# Mutating a nanobody against a bacterial GAF sensor protein

Target, a bacterial GAF sensor protein: MAEDLYIDNGSKEEKYRALLPQIKSLVSGEDDLIANLANVSAALKETFRFFWVGFYLAKGDELVLGPFQGPIACTRIRKGRGVCGTAWERKETLVVPDVDAFPGHIACSSLSRSEIVVPLKREDTVWGVLDIDSERTDSFDETDARFLEEIGFLL

Starting nanobody (both chains are numbered sequentially): QVQLVESGGGLVQAGGSLRLSCAASESTLSKFALGWFRQAPGPEREFVATIDWDDGSTYYRNSVKGRFTISRDNAKNTVYLQMNNMKPEDTAVYYCAALVPRPGGTMILTFYWGQGTQVTVSS

In silico complex, binder last:
């Protein structure tokens, strides 16, 4: 049975530290990848009220939209294109303070202003990305990157 | 640290042209992109144009497409903004900005800003 999510009232770091063991519990109790991605998207959305949070899954030379919370999004993104495609290609987390300045940005929503994308790895292979958008510039920092990489590692 | 120096601002009549320059005058870190933002009286800077430092691809705010052209001279670490058919709405302080990854295992992109140069378009 799913529990109610506990959300810390403190700093960003305190919210992540409270969230991480709850995510570990959720994904440990479920074998299905899509179910886990859906629950992690919901947990992140509820905790932080992100404008958009979700996953894209690598299929051939494209990222294909997976579970998410937020407005309608692009369904396919090519490797090397946009923030998601670049994070996939480089195999590194990207923290983008203003998406309008990002070369080749794919504007799935005109309301998105900043973005963090975390590649999801098994061994040396990226199987998807965790993508989070904010309506405000400069919303993501090193704390987000660190904890979101830990969350990605659980998947 | 990247230091950015803008030049070329001034007064121009509507329909006229002006060219801005932005030089990285000291240490040149690996740059992801260089570009221009502007701020009219009001709360926020708005994106104008950017150029990918790797492949030279250019990107523009819709309201300036066809009128403004961004270009670069890699040997001089300089980016230019050619502004043609200028309108009173283009009046703003124009800021050069560099999008630069921080060192480390995570690519955290950070803006470095110039001091700005005033552009005024009279009707």

All structures and outcomes here are computed predictions, with no experimental check.

## Mutant 1: Y59F and L109V

With Y59F in CDR2 and L109V in CDR3, the modelled interface deteriorates, and the starting design remains the parent. There, Y59 hydrogen-bonds to the backbone of target G104, while L109 pairs backbones with target V95 and touches target F102. Phenylalanine lacks the hydroxyl and valine has less reach, so either could matter. The mutant has no reliable pose to settle the question.

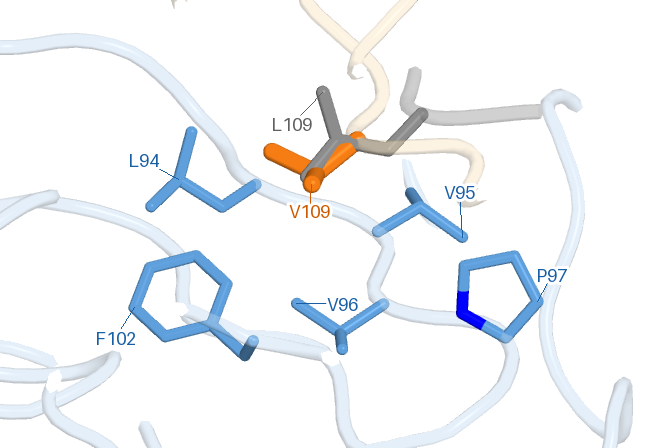
L109V near target V95 and F102, with the old side chain gray, the new one orange and target residues blue. These views use one predicted model apiece and draw its polar contacts as dashes; the discussion ignores those that don't recur across predictions.

## Mutant 2: A33R and F111Y

Combining A33R in CDR1 with F111Y in CDR3 gives a poorer predicted binder, so the parent stays. A33 lies against target P103, and F111 against target P97, D98 and A101. Arginine may crowd the proline, or the added hydroxyl may fit badly, but the mutant's placement is uncertain.

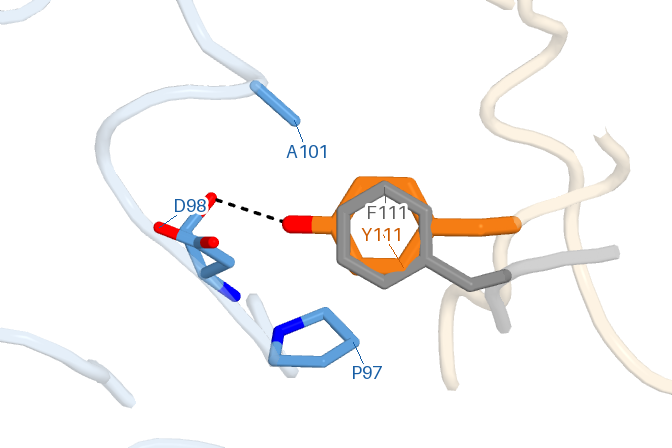
F111Y beside target P97, D98 and A101.

## Mutant 3: D54N, Y59F and F111R

D54N and Y59F in CDR2, together with F111R, are expected to hurt and are dropped. D54 has no stable target contact to lose. The other mutations remove the Y59 hydroxyl and put a charge where a ring meets target P97 and A101. Without a dependable pose, these remain only possible causes.

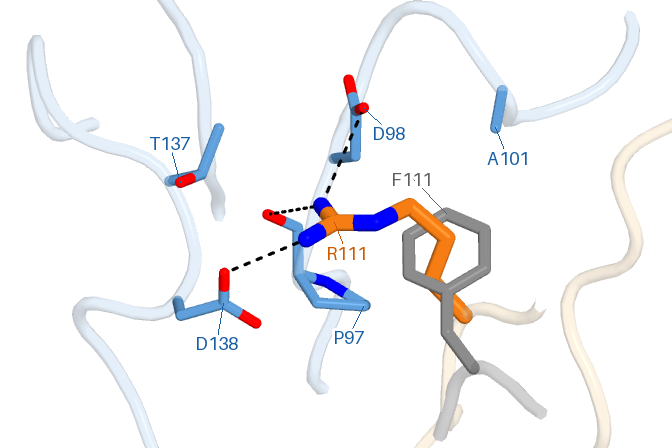
F111R near target P97, D98 and A101.

## Mutant 4: D52R and L109F

Predicted affinity rises with D52R in CDR2 and L109F, making this the new parent. R52 keeps the aspartate's contact with target P103 and adds a salt bridge to target E89, although it also approaches the like-charged target R90. F109 retains the backbone hydrogen bonding to target V95 and extends its packing from target F102 to L94 and V96. A broad nonpolar ring plausibly suits this hydrophobic patch, but either mutation could supply the gain.

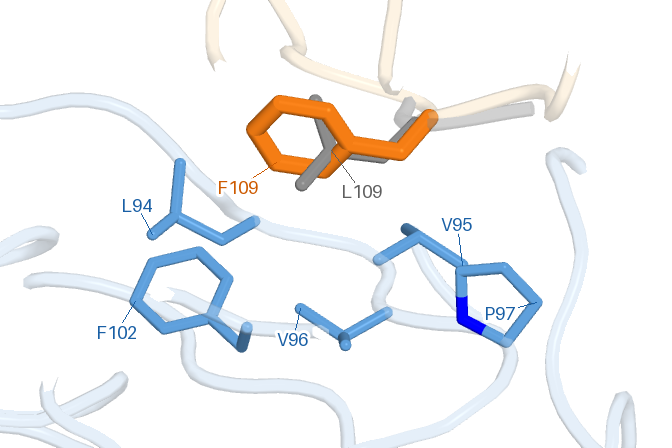
L109F among target L94, V95, V96, P97 and F102.

## Mutant 5: F32Y and I108F

The mutant carrying F32Y in CDR1 and I108F in CDR3 is a poorer predicted binder and is set aside. Y32 still rests on target F102 and P103 but loses target T86. F108 keeps the isoleucine's contacts with target V95 and E142 and also reaches target D141. A bulky ring may be unsuited to this acidic edge, though the contacts give no clear cause.

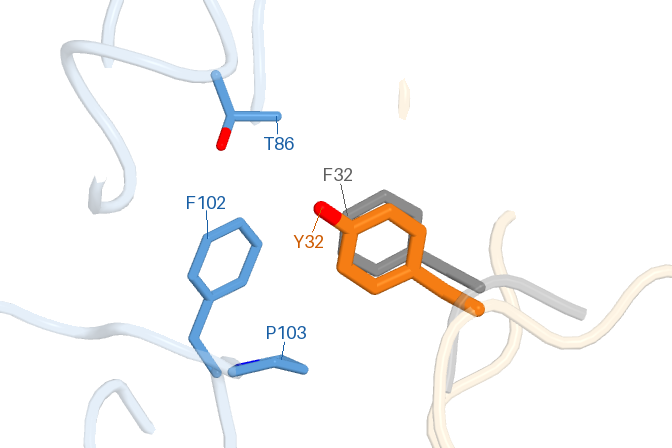
F32Y with target T86, F102 and P103.

## Mutant 6: F32Y, D54E and F111A

The modelled interface improves with F32Y, D54E and F111A, and all three pass into the parent. Whereas D54 only grazes target R90, the longer E54 forms a salt bridge with it. Y32 again loses target T86, and A111 gives up the ring's packing, merely brushing target P97.

Elsewhere, binder F37 gains contact with target D100, and binder L99 with target A101. Binder T106 loses its contacts with target T93 and E149, and M107 its backbone bond to target T93. The salt bridge and repacking may outweigh these losses. F32Y's presence here casts suspicion on I108F in mutant 5, without proving it responsible.

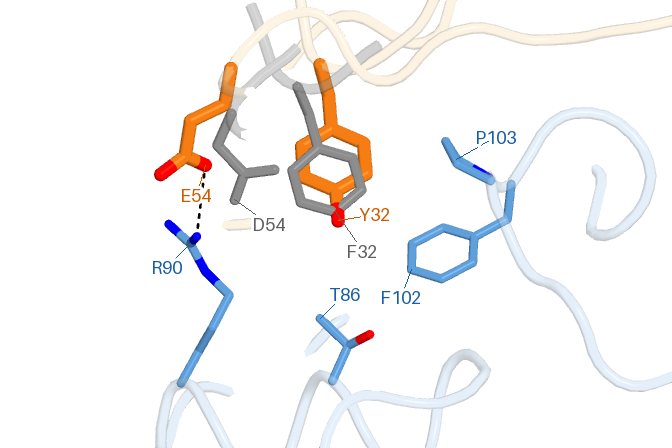
F32Y and D54E near target T86, R90, F102 and P103.

## Mutant 7: Y59D and F109E

Predicted affinity falls sharply with Y59D and F109E, and mutant 6 remains the parent. In it, Y59 lies over target P103 and G104, and F109 over target V96 and P97. No credible pose emerges, perhaps because carboxylates are costly to bury against these uncharged surfaces.

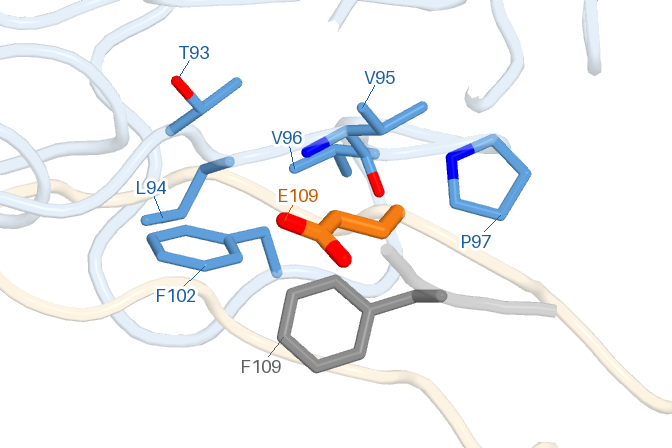
F109E laid onto the parent's pose, near target V95, V96 and P97.

## Mutant 8: Y59F and F109W

Y59F with F109W is expected to hurt greatly, and neither is kept. Both positions stay aromatic, yet the mutant cannot be placed reliably. The parent's Y59 no longer shows a hydrogen bond to target G104, so losing that bond is a weak explanation. Tryptophan may be too large for the site beside target V96 and P97.

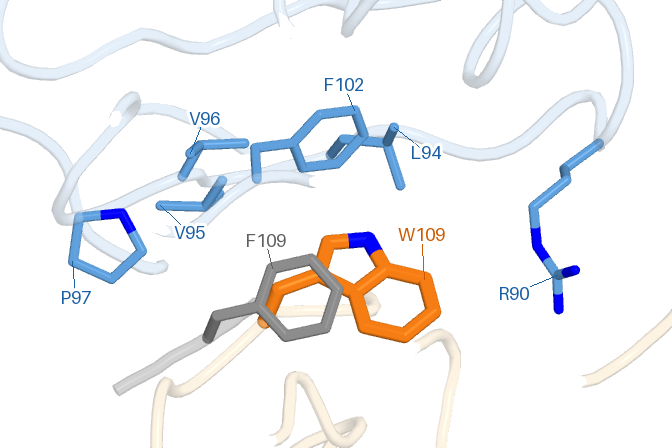
F109W near target L94, V96, P97 and F102.

## Mutant 9: F109L and A111S

Pairing F109L with A111S yields a much poorer predicted binder, leaving the parent unchanged. Leucine offers target V96 and P97 less surface than the ring, while serine adds polarity beside that proline. Both may cost packing, though the pose is unresolved. Leucine supports a pose in the starting design, so its effect may depend on its neighbors.

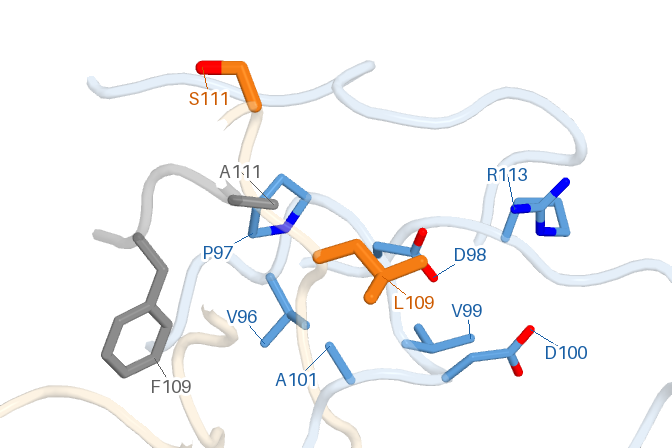
F109L and A111S laid onto the parent's pose, near target V96, P97, D98 and A101.

## Mutant 10: Y32L, L99S and F109M

Under Y32L in CDR1 and L99S and F109M in CDR3, the modelled interface deteriorates severely, and the mutant is discarded. In the parent, Y32 covers target F102 and P103, L99 meets target P97, A101 and F102, and F109 also touches that P97. Losing two rings and a leucine probably strips nonpolar cover from this loop, although no trustworthy pose confirms it.

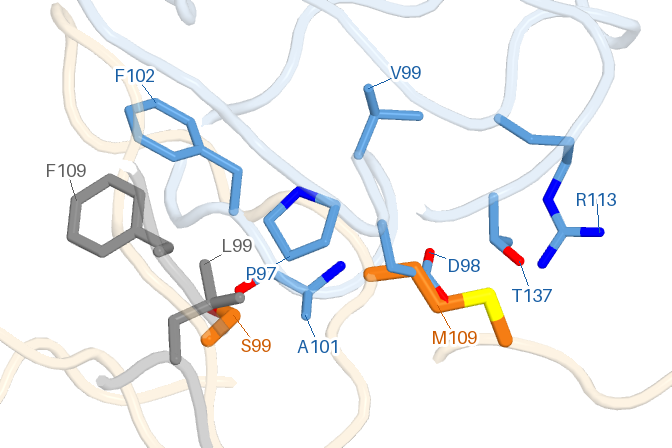
F109M and L99S laid onto the parent's pose, near target P97, A101 and F102.

## Mutant 11: Y59K and R102G

Y59K and the CDR3 mutation R102G make predicted affinity fall steeply, so the parent stands. Lysine removes the flat ring lying on target P103 and G104. Binder R102 has no persistent contact in this parent, but glycine could loosen CDR3. The mutant's binding mode is left undefined.

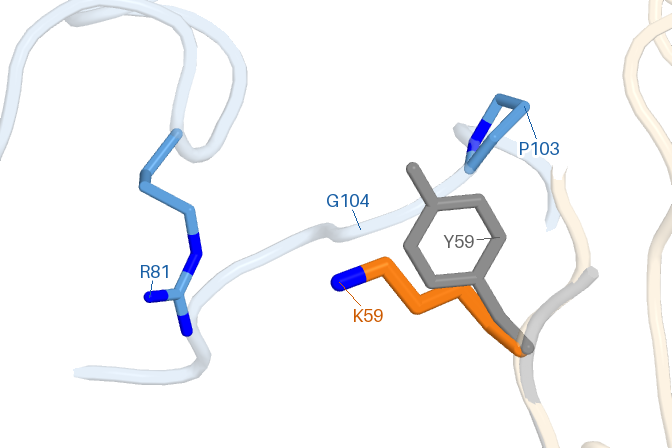
Y59K laid onto the parent's pose, near target R81, P103 and G104.

## Mutant 12: I108M and F109W

I108M plus F109W is a far poorer predicted binder and is not retained. I108 packs against target V95 and E142, next to the backbone pairing between F109 and that valine. Replacing a β-branched residue and enlarging the ring could disturb this pairing. As in mutant 8, tryptophan accompanies an uncertain pose, but again it is not the only change.

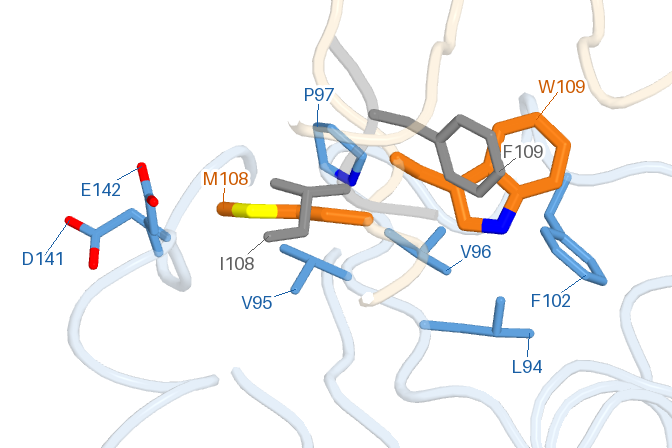
F109W and I108M near target V95, V96, P97 and E142.

## Mutant 13: S30G and P103T

S30G in CDR1 and P103T in the binder's CDR3 are expected to help, and this mutant becomes the parent. Neither position holds a steady target contact before or after, and binder F109 loses its packing with target V96. The contacts do not explain the gain, which might come from altered loop flexibility.

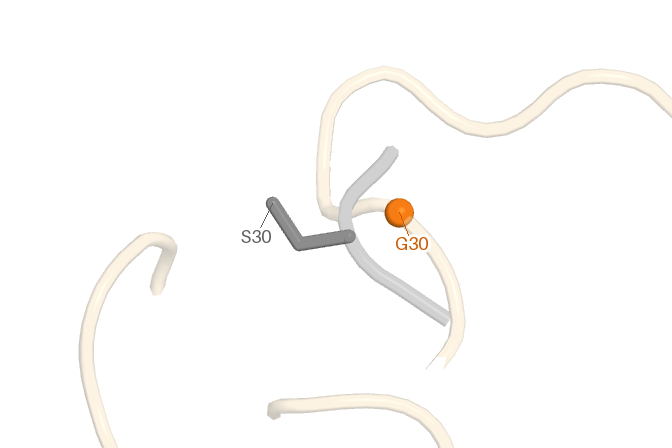
S30G, with no target residue close enough to draw.

## Mutant 14: Y59G, R102A and F109Y

The modelled interface deteriorates greatly with Y59G, R102A and F109Y, so mutant 13 stays as parent. Its R102 forms salt bridges with target D138 and E142, which alanine cannot make. Glycine removes the ring over target P103 and G104, and Y109 adds a hydroxyl to the ring that meets target P97. Any of these could account for the lack of a convincing pose.

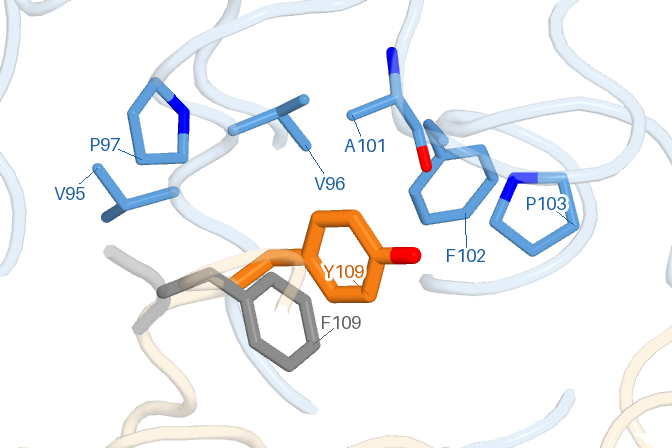
F109Y near target V95, P97 and F102.

## Mutant 15: T50K and A111L

With T50K in CDR2 and A111L, predicted affinity rises, and both mutations are kept. T50 only skims target A101 and P103. K50 packs along target A101, F102 and P103 and hydrogen-bonds to the backbone of target D100 and F102. Its long chain and terminal amine appear well matched to a loop offering nonpolar surface and carbonyl oxygens. L111 packs against target D98 and A101, where alanine makes only glancing contact with target P97 and D98.

Binder F47 also gains contact with target D100, R52 bonds to the backbone of target P103, and M107 regains its backbone bond to target T93. The salt bridge from binder E54 to target R90 is lost. The two mutations' contributions cannot be separated.

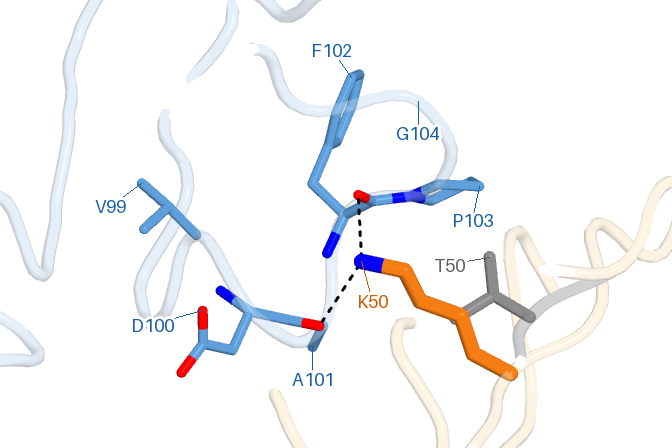
T50K beside target D100, A101, F102 and P103.

## The resulting design

Mutant 15 is the best design overall, a far better predicted binder than the start, with a confidently modelled interface. It carries S30G, F32Y, T50K, D52R, D54E, P103T, L109F and F111L.

Final sequence: QVQLVESGGGLVQAGGSLRLSCAASESTLGKYALGWFRQAPGPEREFVAKIRWEDGSTYYRNSVKGRFTISRDNAKNTVYLQMNNMKPEDTAVYYCAALVPRTGGTMIFTLYWGQGTQVTVSS

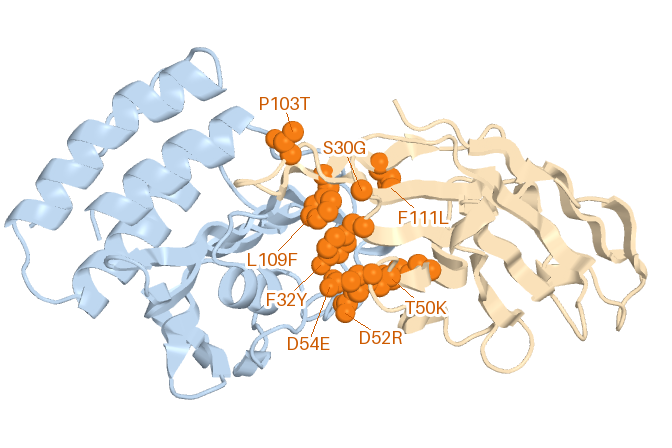
The final complex, with the target pale blue, the binder pale orange and side chains that differ from the start as orange spheres.

## What this target wants from a binder

The predictions favor a CDR3 that pairs its backbone with target T93 and V95 through binder M107 and F109. They favor phenylalanine at binder position 109, against target L94, V96, P97 and F102, supported by aliphatic side chains at 99, 108 and 111. Binder R102 adds a salt bridge to target E142.

Along the target loop from D100 to G104, the favored binder has aromatic rings at 32, 37, 47 and 59, a small residue at 33, and long hydrogen-bond donors at 50 and 52 that reach the backbone.

The predictions disfavor replacing binder Y59 or F109, even with similar rings. They also disfavor combinations placing polar or charged side chains at binder positions 33, 99 or 111, or bulkier or more flexible ones at 108. Because every mutant changes several residues, these preferences are inferences from combinations.